# Mutating a nanobody against PAI 1

The target is protease synthase and sporulation negative regulatory protein PAI 1, from Bacteroidota.

Target sequence: MAELCHDESEFYFAVLENNVIGYLKINTGQAQTENQSLQALEIERIYVLQEFHGRKVGQLLFEKALALAQKKAVSFIWLGVWEKNSRAINFYRKNGFVAFDKHIFQLGDDKQIDIMMKKTIQLQHG

Starting nanobody, numbered sequentially along the chain: QVQLQESGGGLVQAGGSLRLSCAASGILFSDANVAWYRQTPGKQRERIAIIIGTFPPVYVDSVKGRFTISRDDAKNTMYLQMNSLIPEDTAVYYCNLQQIPGHRGLDFWGRGTQVTVSS

Predicted structure:
Amino acid sequence: MAELCHDESEFYFAVLENNVIGYLKINTGQAQTENQSLQALEIERIYVLQEFHGRKVGQLLFEKALALAQKKAVSFIWLGVWEKNSRAINFYRKNGFVAFDKHIFQLGDDKQIDIMMKKTIQLQHG
Amino acid sequence: QVQLQESGGGLVQAGGSLRLSCAASGILFSDANVAWYRQTPGKQRERIAIIIGTFPPVYVDSVKGRFTISRDDAKNTMYLQMNSLIPEDTAVYYCNLQQIPGHRGLDFWGRGTQVTVSS
């Protein structure tokens, strides 16, 4: 039976002993939260429960996003990250992301700057 | 300014029930994780229940089957229904809002509400 859903906004879970401990949310096509290329994949969120930090769960979820980007043949992955979230910025830099823009995000009365980051995807051969 | 305010704490006899509420202002619950923590004196805060995004709640073993976390995004409020209370549930209870849209890495905390369960 073929999968009947085509979803441009997708969730993927990390599960331990039947409990969700983290998740990945990605957007493609028209589901992307900002006006980017249709040949791009947005990582909207990687979330990991605090007691599982330092156990490579975030890296596993990112590697899922990378595999999906390759399967979907996108040209790049992009995301926005709060400029003061140095842990996340360092995580993405280690994974080959580079900053390319800054956007303002309004959080209540607070104007925050997001660093827009992207990683170019090389197509798999064979 | 983001504020979270708990209510509904108090003194209750063992076996009784309480319903805690946590109202938010200055931020919407949409796309956030909502959680309840509790703390006894001299110990670290312990997360006892969380709703991750739109997924089913996760509980620590000590409260499973007795406590229920829920959220009402229209009222910008989350709840903790606590049934079959025992003296070991005595603590200050805090609501917590995590993971605002985008990669923020921010937590917001309420001021806490005392729950005391007498034997």
């Amino acid at each position: 039976m073929a999968e009947l859903c085509h979803d441009e906004s997708e969730f993927y879970f990390a599960v331990l002993e039947n409990n969700v401990i983290g998740y990945l949310k990605i957007n493609t096509g028209q589901a992307q939260t900002e006006n980017q290329s249709l040949q791009a994949l947005e990582i909207e969120r990687i979330y990991v429960l605090q007691e599982f930090h330092g156990r490579k769960v975030g890296q596993l979820l990112f590697e899922k996003a990378l595999a999906l980007a390759q399967k979907k043949a996108v040209s790049f992955i992009w995301l926005g990250v709060w400029e003061k979230n140095s842990r996340a910025i360092n995580f993405y830099r280690k994974n080959g992301f580079v900053a390319f823009d800054k956007h303002i995000f309004q959080l209540g009365d607070d104007k925050q700057i997001d660093i827009m980051m992207k990683k170019t995807i090389q197509l798999q051969h064979g | 300014q983001v504020q979270l305010q708990e209510s509904g704490g108090g003194l209750v006899q063992a076996g009784g029930s309480l319903r805690l509420s946590c109202a938010a202002s200055g931020i919407l619950f949409s796309d956030a994780n909502v959680a309840w923590y509790r703390q006894t004196p001299g110990k670290q805060r312990e997360r006892i229940a969380i709703i991750i995004g739109t997924f089913p709640p996760v509980y620590v073993d000590s409260v499973k089957g007795r406590f229920t976390i829920s959220r009402d995004d229209a009222k910008n409020t989350m709840y903790l229904q606590m049934n079959s209370l025992i003296p070991e549930d005595t603590a200050v209870y805090y609501c917590n809002l995590q993971q605002i849209p985008g990669h923020r890495g921010l937590d917001f905390w309420g001021r806490g509400t005392q729950v005391t369960v007498s034997s």

All structures and binding outcomes here are computational predictions, and none has been measured.

## Step 1: arginine 104 to lysine

The nanobody's Arg104, in CDR3, packs against the target's Phe105, hydrogen-bonds to Gln112 and forms a salt bridge with Asp114. Is the effect of lysine on affinity positive, negative or null?

Prediction: Negative. The variant has no reliable pose, so the starting nanobody remains the working design. Lysine keeps the charge but lacks arginine's flat guanidinium group, which probably lets one side chain serve all these partners.

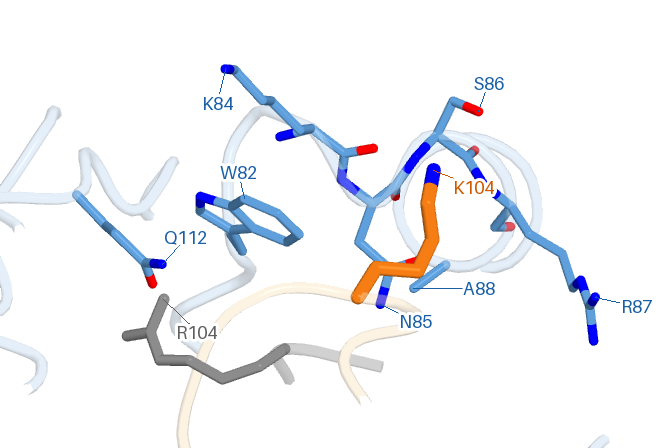
Arginine 104 to lysine, overlaid on the earlier pose near the target's Trp82, Asn85 and Gln112, with the old side chain gray, the new one orange and target residues blue. Here and below, any dashes link polar atoms that lie close in one sampled model; a bond that most other predictions lack is treated as absent in the text.

## Step 2: glutamine 99 to phenylalanine

Gln99, in CDR3, rests against the target's Tyr47. Should I expect phenylalanine to leave binding intact, or change it?

Prediction: Change it, for the better. The mutation is kept. Phe99 lies against the target's Phe105 and Leu107, a nonpolar patch likely to suit it. The nanobody's Ile100 settles onto the target's Arg45 and Tyr47, and its Asp31 trades a backbone hydrogen bond to Arg45 for a salt bridge, so the gain may be shared.

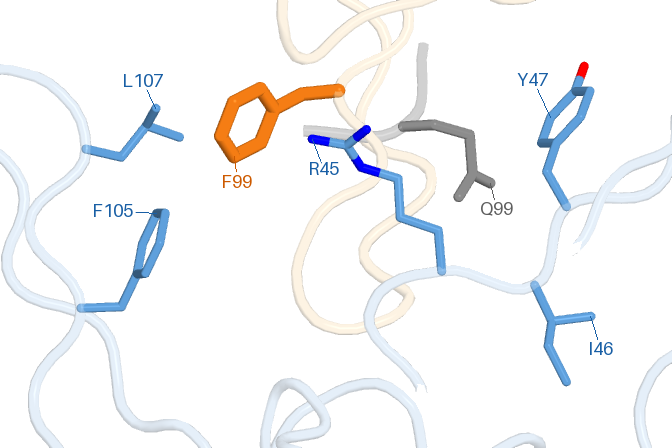
Glutamine 99 to phenylalanine, with the target's Tyr47, Phe105 and Leu107.

## Step 3: isoleucine 100 to valine

Ile100, in CDR3, sits on the target's Arg45 and Tyr47. Would valine help or hurt the interaction?

Prediction: Neither, really. The working design keeps isoleucine. Valine reaches the same partners, suggesting that isoleucine's extra carbon adds little.

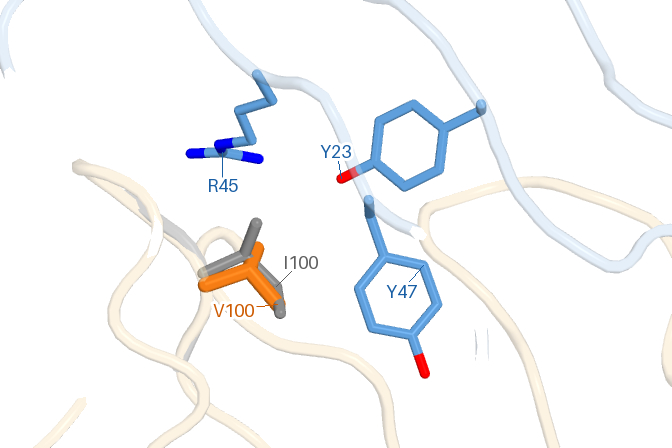
Isoleucine 100 to valine, with the target's Tyr23, Arg45 and Tyr47.

## Step 4: isoleucine 52 to aspartate

Ile52, in CDR2, nestles among the target's Val20, Tyr23, Tyr47 and Leu49. What would aspartate mean for target engagement?

Prediction: Probably much weaker engagement. No convincing pose emerges, and the mutation is dropped. Burying a charge among these largely nonpolar side chains would cost it its water with little in return.

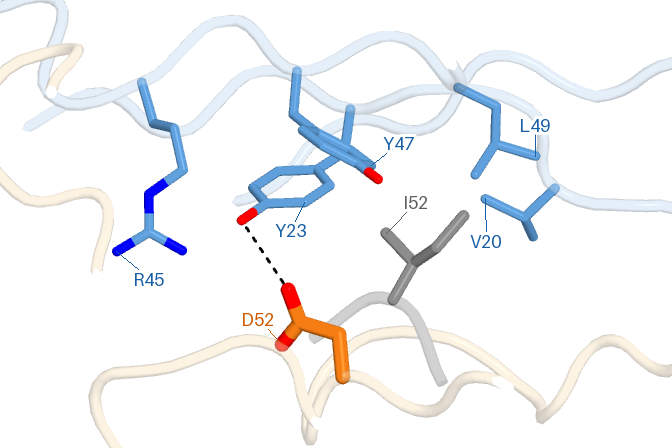
Isoleucine 52 to aspartate, with the target's Val20, Tyr23, Tyr47 and Leu49.

## Step 5: phenylalanine 108 to asparagine

Phe108, in CDR3, only grazes the target's Leu107. Does the asparagine variant bind more tightly than the working design?

Prediction: No, less tightly. Phenylalanine stays. Asn108 makes no lasting target contact, and the nanobody's Ile27 and Phe55 lose their packing on the target's Leu107 and Val20, respectively. The ring may help hold the binding loops in place.

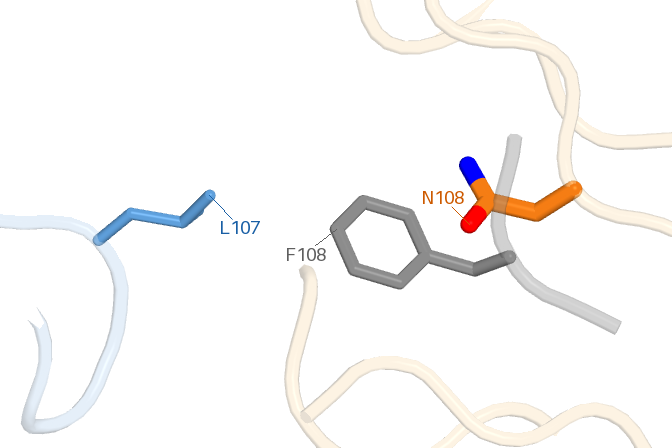
Phenylalanine 108 to asparagine, with the target's Leu107.

## Step 6: glycine 26 to serine and isoleucine 52 to tryptophan

Gly26, in CDR1, brushes the target's Gly108, while Ile52 occupies the patch formed by the target's Val20, Tyr23, Tyr47 and Leu49. Would this variant be a stronger or weaker candidate for binding?

Prediction: Weaker, it seems. Its pose is uncertain, and neither mutation is kept. Tryptophan may be too bulky for the patch, though serine could also be responsible.

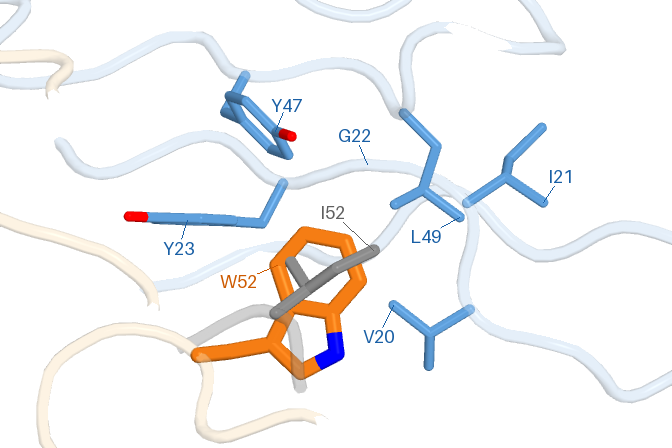
Isoleucine 52 to tryptophan, with the target's Val20, Tyr23, Tyr47 and Leu49.

## Step 7: phenylalanine 55 to tryptophan and arginine 104 to proline

Phe55, in CDR2, leans on the target's Phe13 and Val20. Arg104 now lies against the target's Trp82 and Phe105, still bonding to Gln112 and Asp114. Is the effect on affinity positive, negative or null?

Prediction: Strongly negative. The complex cannot be modelled with confidence, and both mutations are discarded. Proline removes arginine's polar bonds and constrains the backbone, which could be explanation enough, but tryptophan's share is unknown.

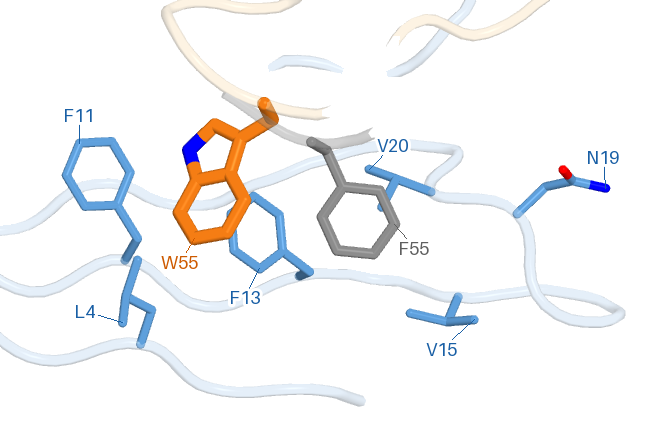
Phenylalanine 55 to tryptophan, with the target's Phe11, Phe13 and Val20.

## Step 8: arginine 104 to lysine, alongside Phe99

Arg104 touches the target's Trp82, Phe105, Gln112 and Asp114. With Phe99 in the nanobody, should I expect lysine to leave binding intact, or change it?

Prediction: Change it, much for the worse. Again there is no dependable pose, and arginine stays. Positive charge alone appears insufficient here.

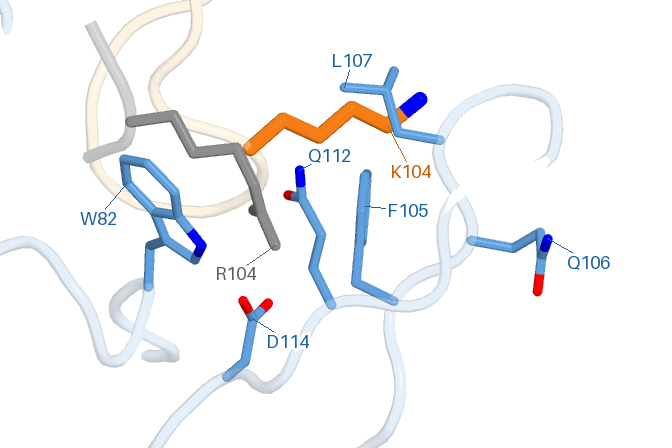
Arginine 104 to lysine, overlaid on the earlier pose with the target's Trp82, Phe105, Gln112 and Asp114.

## Step 9: glycine 102 to arginine and arginine 104 to lysine

Gly102, in CDR3, makes a backbone-to-backbone hydrogen bond with the target's Trp82, and Arg104 has the same partners as before. Would this pair help or hurt the interaction?

Prediction: Hurt, badly. No trustworthy pose is found, and the pair is set aside. Lys104 alone is already a large setback, so this says little about Arg102.

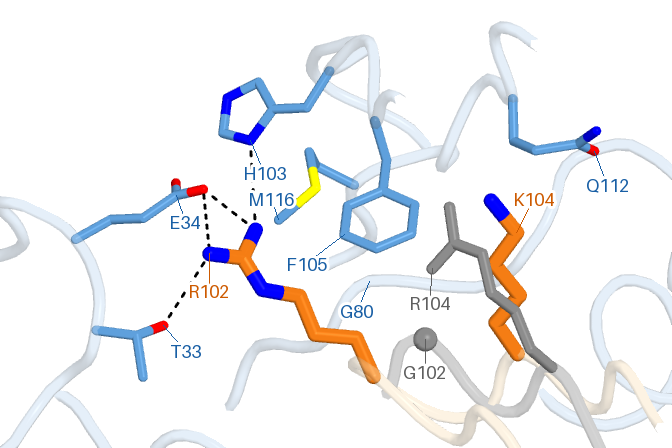
Glycine 102 to arginine and arginine 104 to lysine, with the target's Thr33, Glu34, Phe105 and Gln112.

## Step 10: isoleucine 100 to tryptophan

Ile100 still rests on the target's Arg45 and Tyr47. What would tryptophan mean for target engagement?

Prediction: Probably weaker engagement. The variant lacks a well-defined pose, so isoleucine remains. The double ring may exceed the available space.

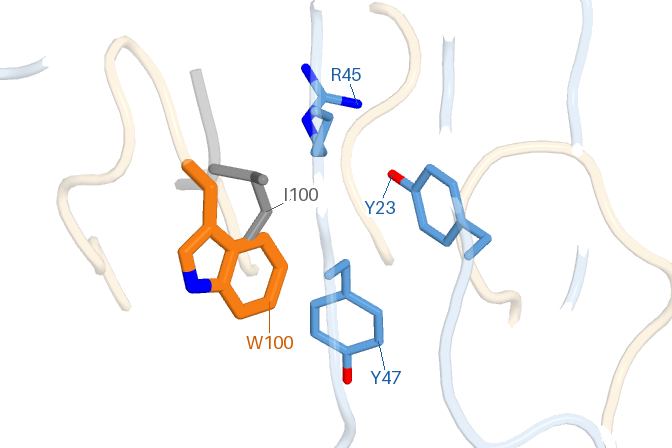
Isoleucine 100 to tryptophan, with the target's Tyr23, Arg45 and Tyr47.

## Step 11: proline 56 to tyrosine and glycine 102 to arginine

Pro56, in CDR2, has no consistent target contact, while Gly102 bonds to the backbone of the target's Trp82. Does this variant bind more tightly than the working design?

Prediction: Yes, more tightly. Both mutations are kept. Arg102 forms salt bridges with the target's Glu34 and Asp114, hydrogen-bonds to Thr33 and the backbone of Glu44, and packs against Phe105. The nanobody's His103 also gains contact with the target's Leu79, Gly80 and Val81.

Arginine plausibly suits these acidic surroundings. Tyr56 makes no stable contact, but replacing proline could reshape CDR2, so neither mutation can take sole credit.

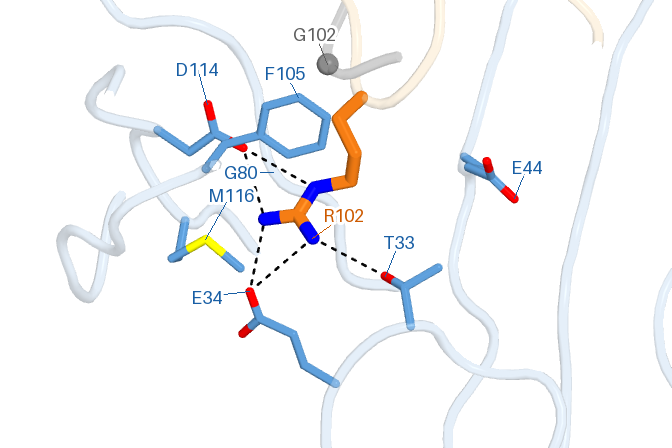
Glycine 102 to arginine, with the target's Thr33, Glu34, Glu44 and Asp114.

## Step 12: phenylalanine 99 to valine

Phe99 lies against the target's Phe105 and Leu107. Would the valine variant be a stronger or weaker candidate for binding?

Prediction: Neither; it seems equivalent. Phenylalanine is retained. Valine touches only Leu107, suggesting that a small hydrophobic side chain is enough.

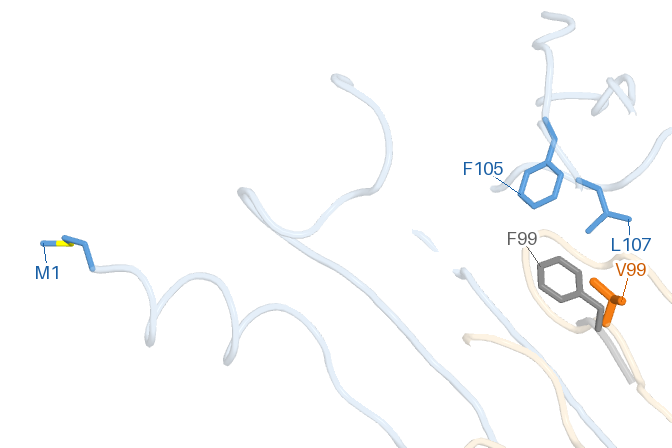
Phenylalanine 99 to valine, with the target's Phe105 and Leu107.

## Step 13: arginine 104 to asparagine

Arg104 still packs on the target's Trp82 and Phe105 and bonds to Gln112 and Asp114. Is the effect of asparagine on affinity positive, negative or null?

Prediction: Negative. Arginine stays. Asn104 merely skims the target's Trp82, Leu107 and Gln112, and the nanobody's Arg102 and His103 lose hydrogen bonds to the target's backbone. A short, neutral amide probably offers too little reach and cannot replace the salt bridge.

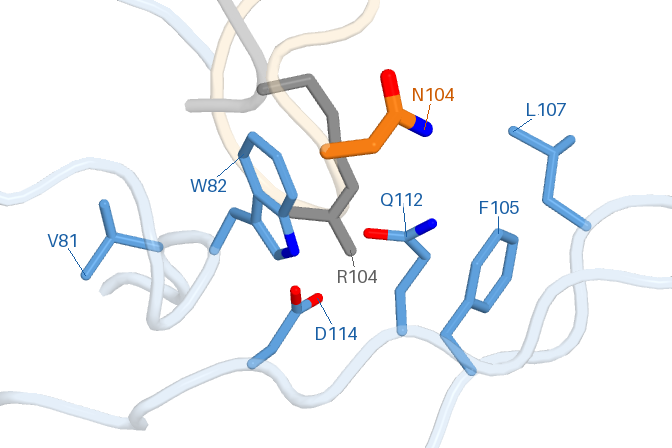
Arginine 104 to asparagine, with the target's Trp82, Gln112 and Asp114.

## Step 14: phenylalanine 99 to tyrosine

Phe99 contacts the target's Phe105 and Leu107. Should I expect tyrosine to leave binding intact, or change it?

Prediction: Leave it intact. The working design is unchanged. Tyrosine keeps the same packing, and its hydroxyl appears to bring neither benefit nor penalty.

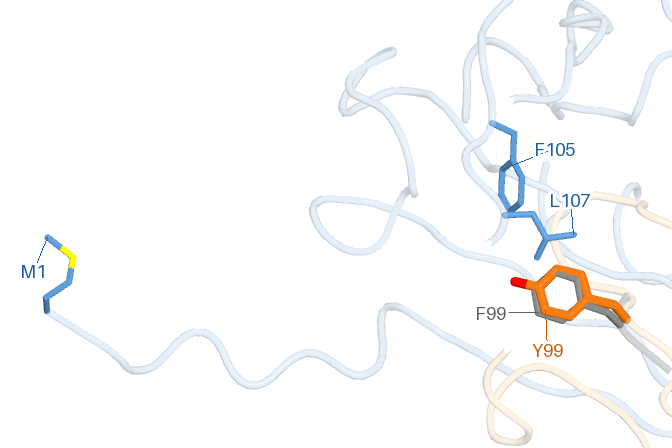
Phenylalanine 99 to tyrosine, with the target's Phe105 and Leu107.

## Step 15: phenylalanine 99 to valine and arginine 104 to histidine

Phe99 rests on the target's Phe105 and Leu107, while Arg104 engages the target's Trp82, Phe105, Gln112 and Asp114. Would this pair help or hurt the interaction?

Prediction: Hurt. Neither mutation is kept. Val99 has no persistent contact, and His104 makes only a glancing one with the target's Trp82. Since valine alone is tolerated, the likelier cause is histidine, which is shorter than arginine and usually uncharged.

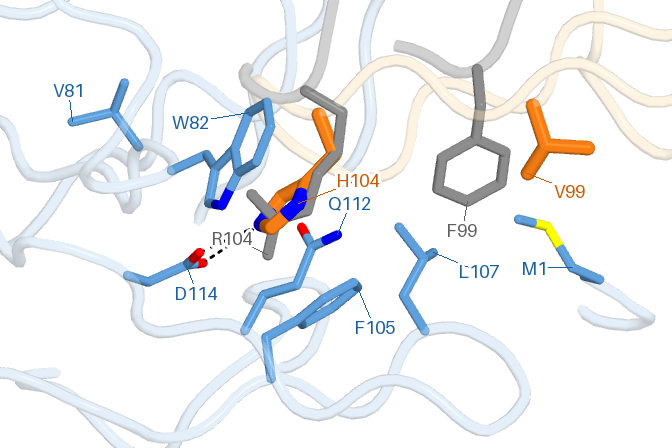
Phenylalanine 99 to valine and arginine 104 to histidine, with the target's Trp82, Phe105, Leu107 and Asp114.

## Step 16: valine 58 to tyrosine

Val58, in CDR2, just reaches the target's Asn19 and Val20. What would tyrosine mean for target engagement?

Prediction: Probably stronger engagement. Tyrosine joins the working design. It packs against the target's Asn19 and Leu49, apparently spanning a gap that valine leaves open. Nearby, the nanobody's Ile52 gains contact with the target's Ile21, and Tyr56 takes over from Phe55 against the target's Phe13.

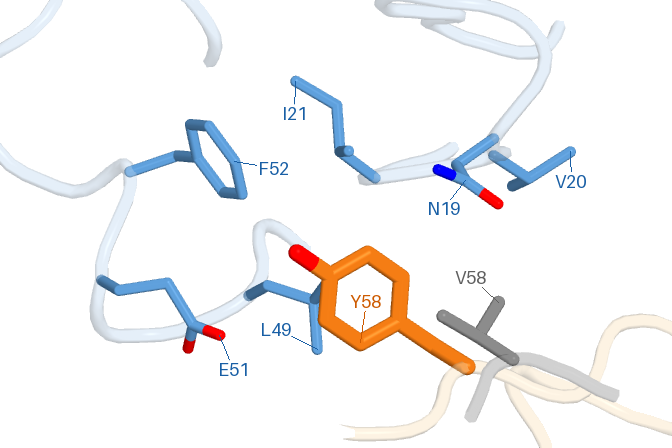
Valine 58 to tyrosine, with the target's Asn19, Val20, Leu49 and Phe52.

## Step 17: isoleucine 100 to phenylalanine

Ile100 now touches the target's Tyr23, Arg45 and Tyr47. Does the phenylalanine variant bind more tightly than the working design?

Prediction: Yes, far more tightly. The mutation is kept. Phe100 packs on the target's Arg45 and Tyr47, where a single ring may stack well without tryptophan's bulk, although tryptophan was tried in an earlier design.

The nanobody's Asp31 gains a salt bridge with the target's Lys25 but approaches the like-charged Glu44. Its Pro101 replaces Phe99 against the target's Phe105, and its Asn33 and Gln98 lose contact with the target's Tyr47. These mixed shifts do not fully explain so large a gain.

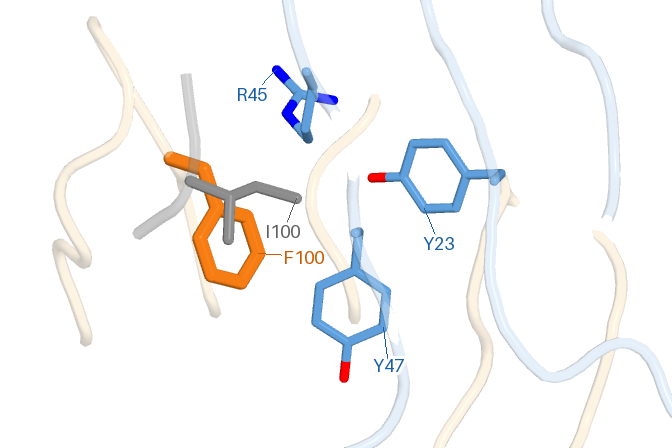
Isoleucine 100 to phenylalanine, with the target's Tyr23, Arg45 and Tyr47.

## What does this target want from a binder?

The best design carries Tyr56, Tyr58, Phe99, Phe100 and Arg102. Its interface is modelled with confidence, and it is predicted to bind far better than the starting nanobody.

Final sequence: QVQLQESGGGLVQAGGSLRLSCAASGILFSDANVAWYRQTPGKQRERIAIIIGTFYPYYVDSVKGRFTISRDDAKNTMYLQMNSLIPEDTAVYYCNLQFFPRHRGLDFWGRGTQVTVSS

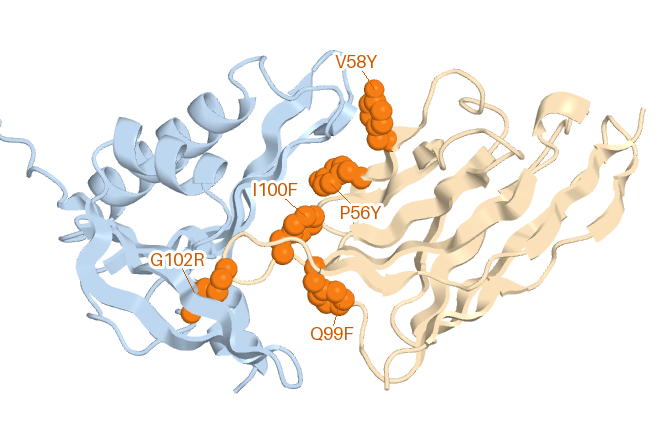
The final complex, with the target pale blue, the nanobody pale orange and the side chains that differ from the start as orange spheres.

In CDR3, the predictions favor arginine at 104, reaching the target's Gln112 and Asp114, and phenylalanine at 100, against the target's Arg45 and Tyr47. Arg102, introduced together with Tyr56, ends up pairing with the target's Glu34, Glu42 and Asp114. Position 99 accepts phenylalanine, tyrosine or valine.

In CDR2, they favor hydrophobic packing: isoleucine at 52 among the target's Val20, Ile21, Tyr23, Tyr47 and Leu49, and tyrosine at 58 against Asn19, Leu49 and Phe52. Tyr56 adds contact with the target's Phe13 and Val20.

The nanobody's His103 hydrogen-bonds to the target's Tyr92, and its Asp31 and framework Arg47 form salt bridges, but their importance is untested.

The predictions argue against replacing Arg104, even with lysine, and against aspartate at 52, tryptophan at 100 and asparagine at 108. Tryptophan at 52 or 55 is also suspect, though each was tried only alongside another mutation.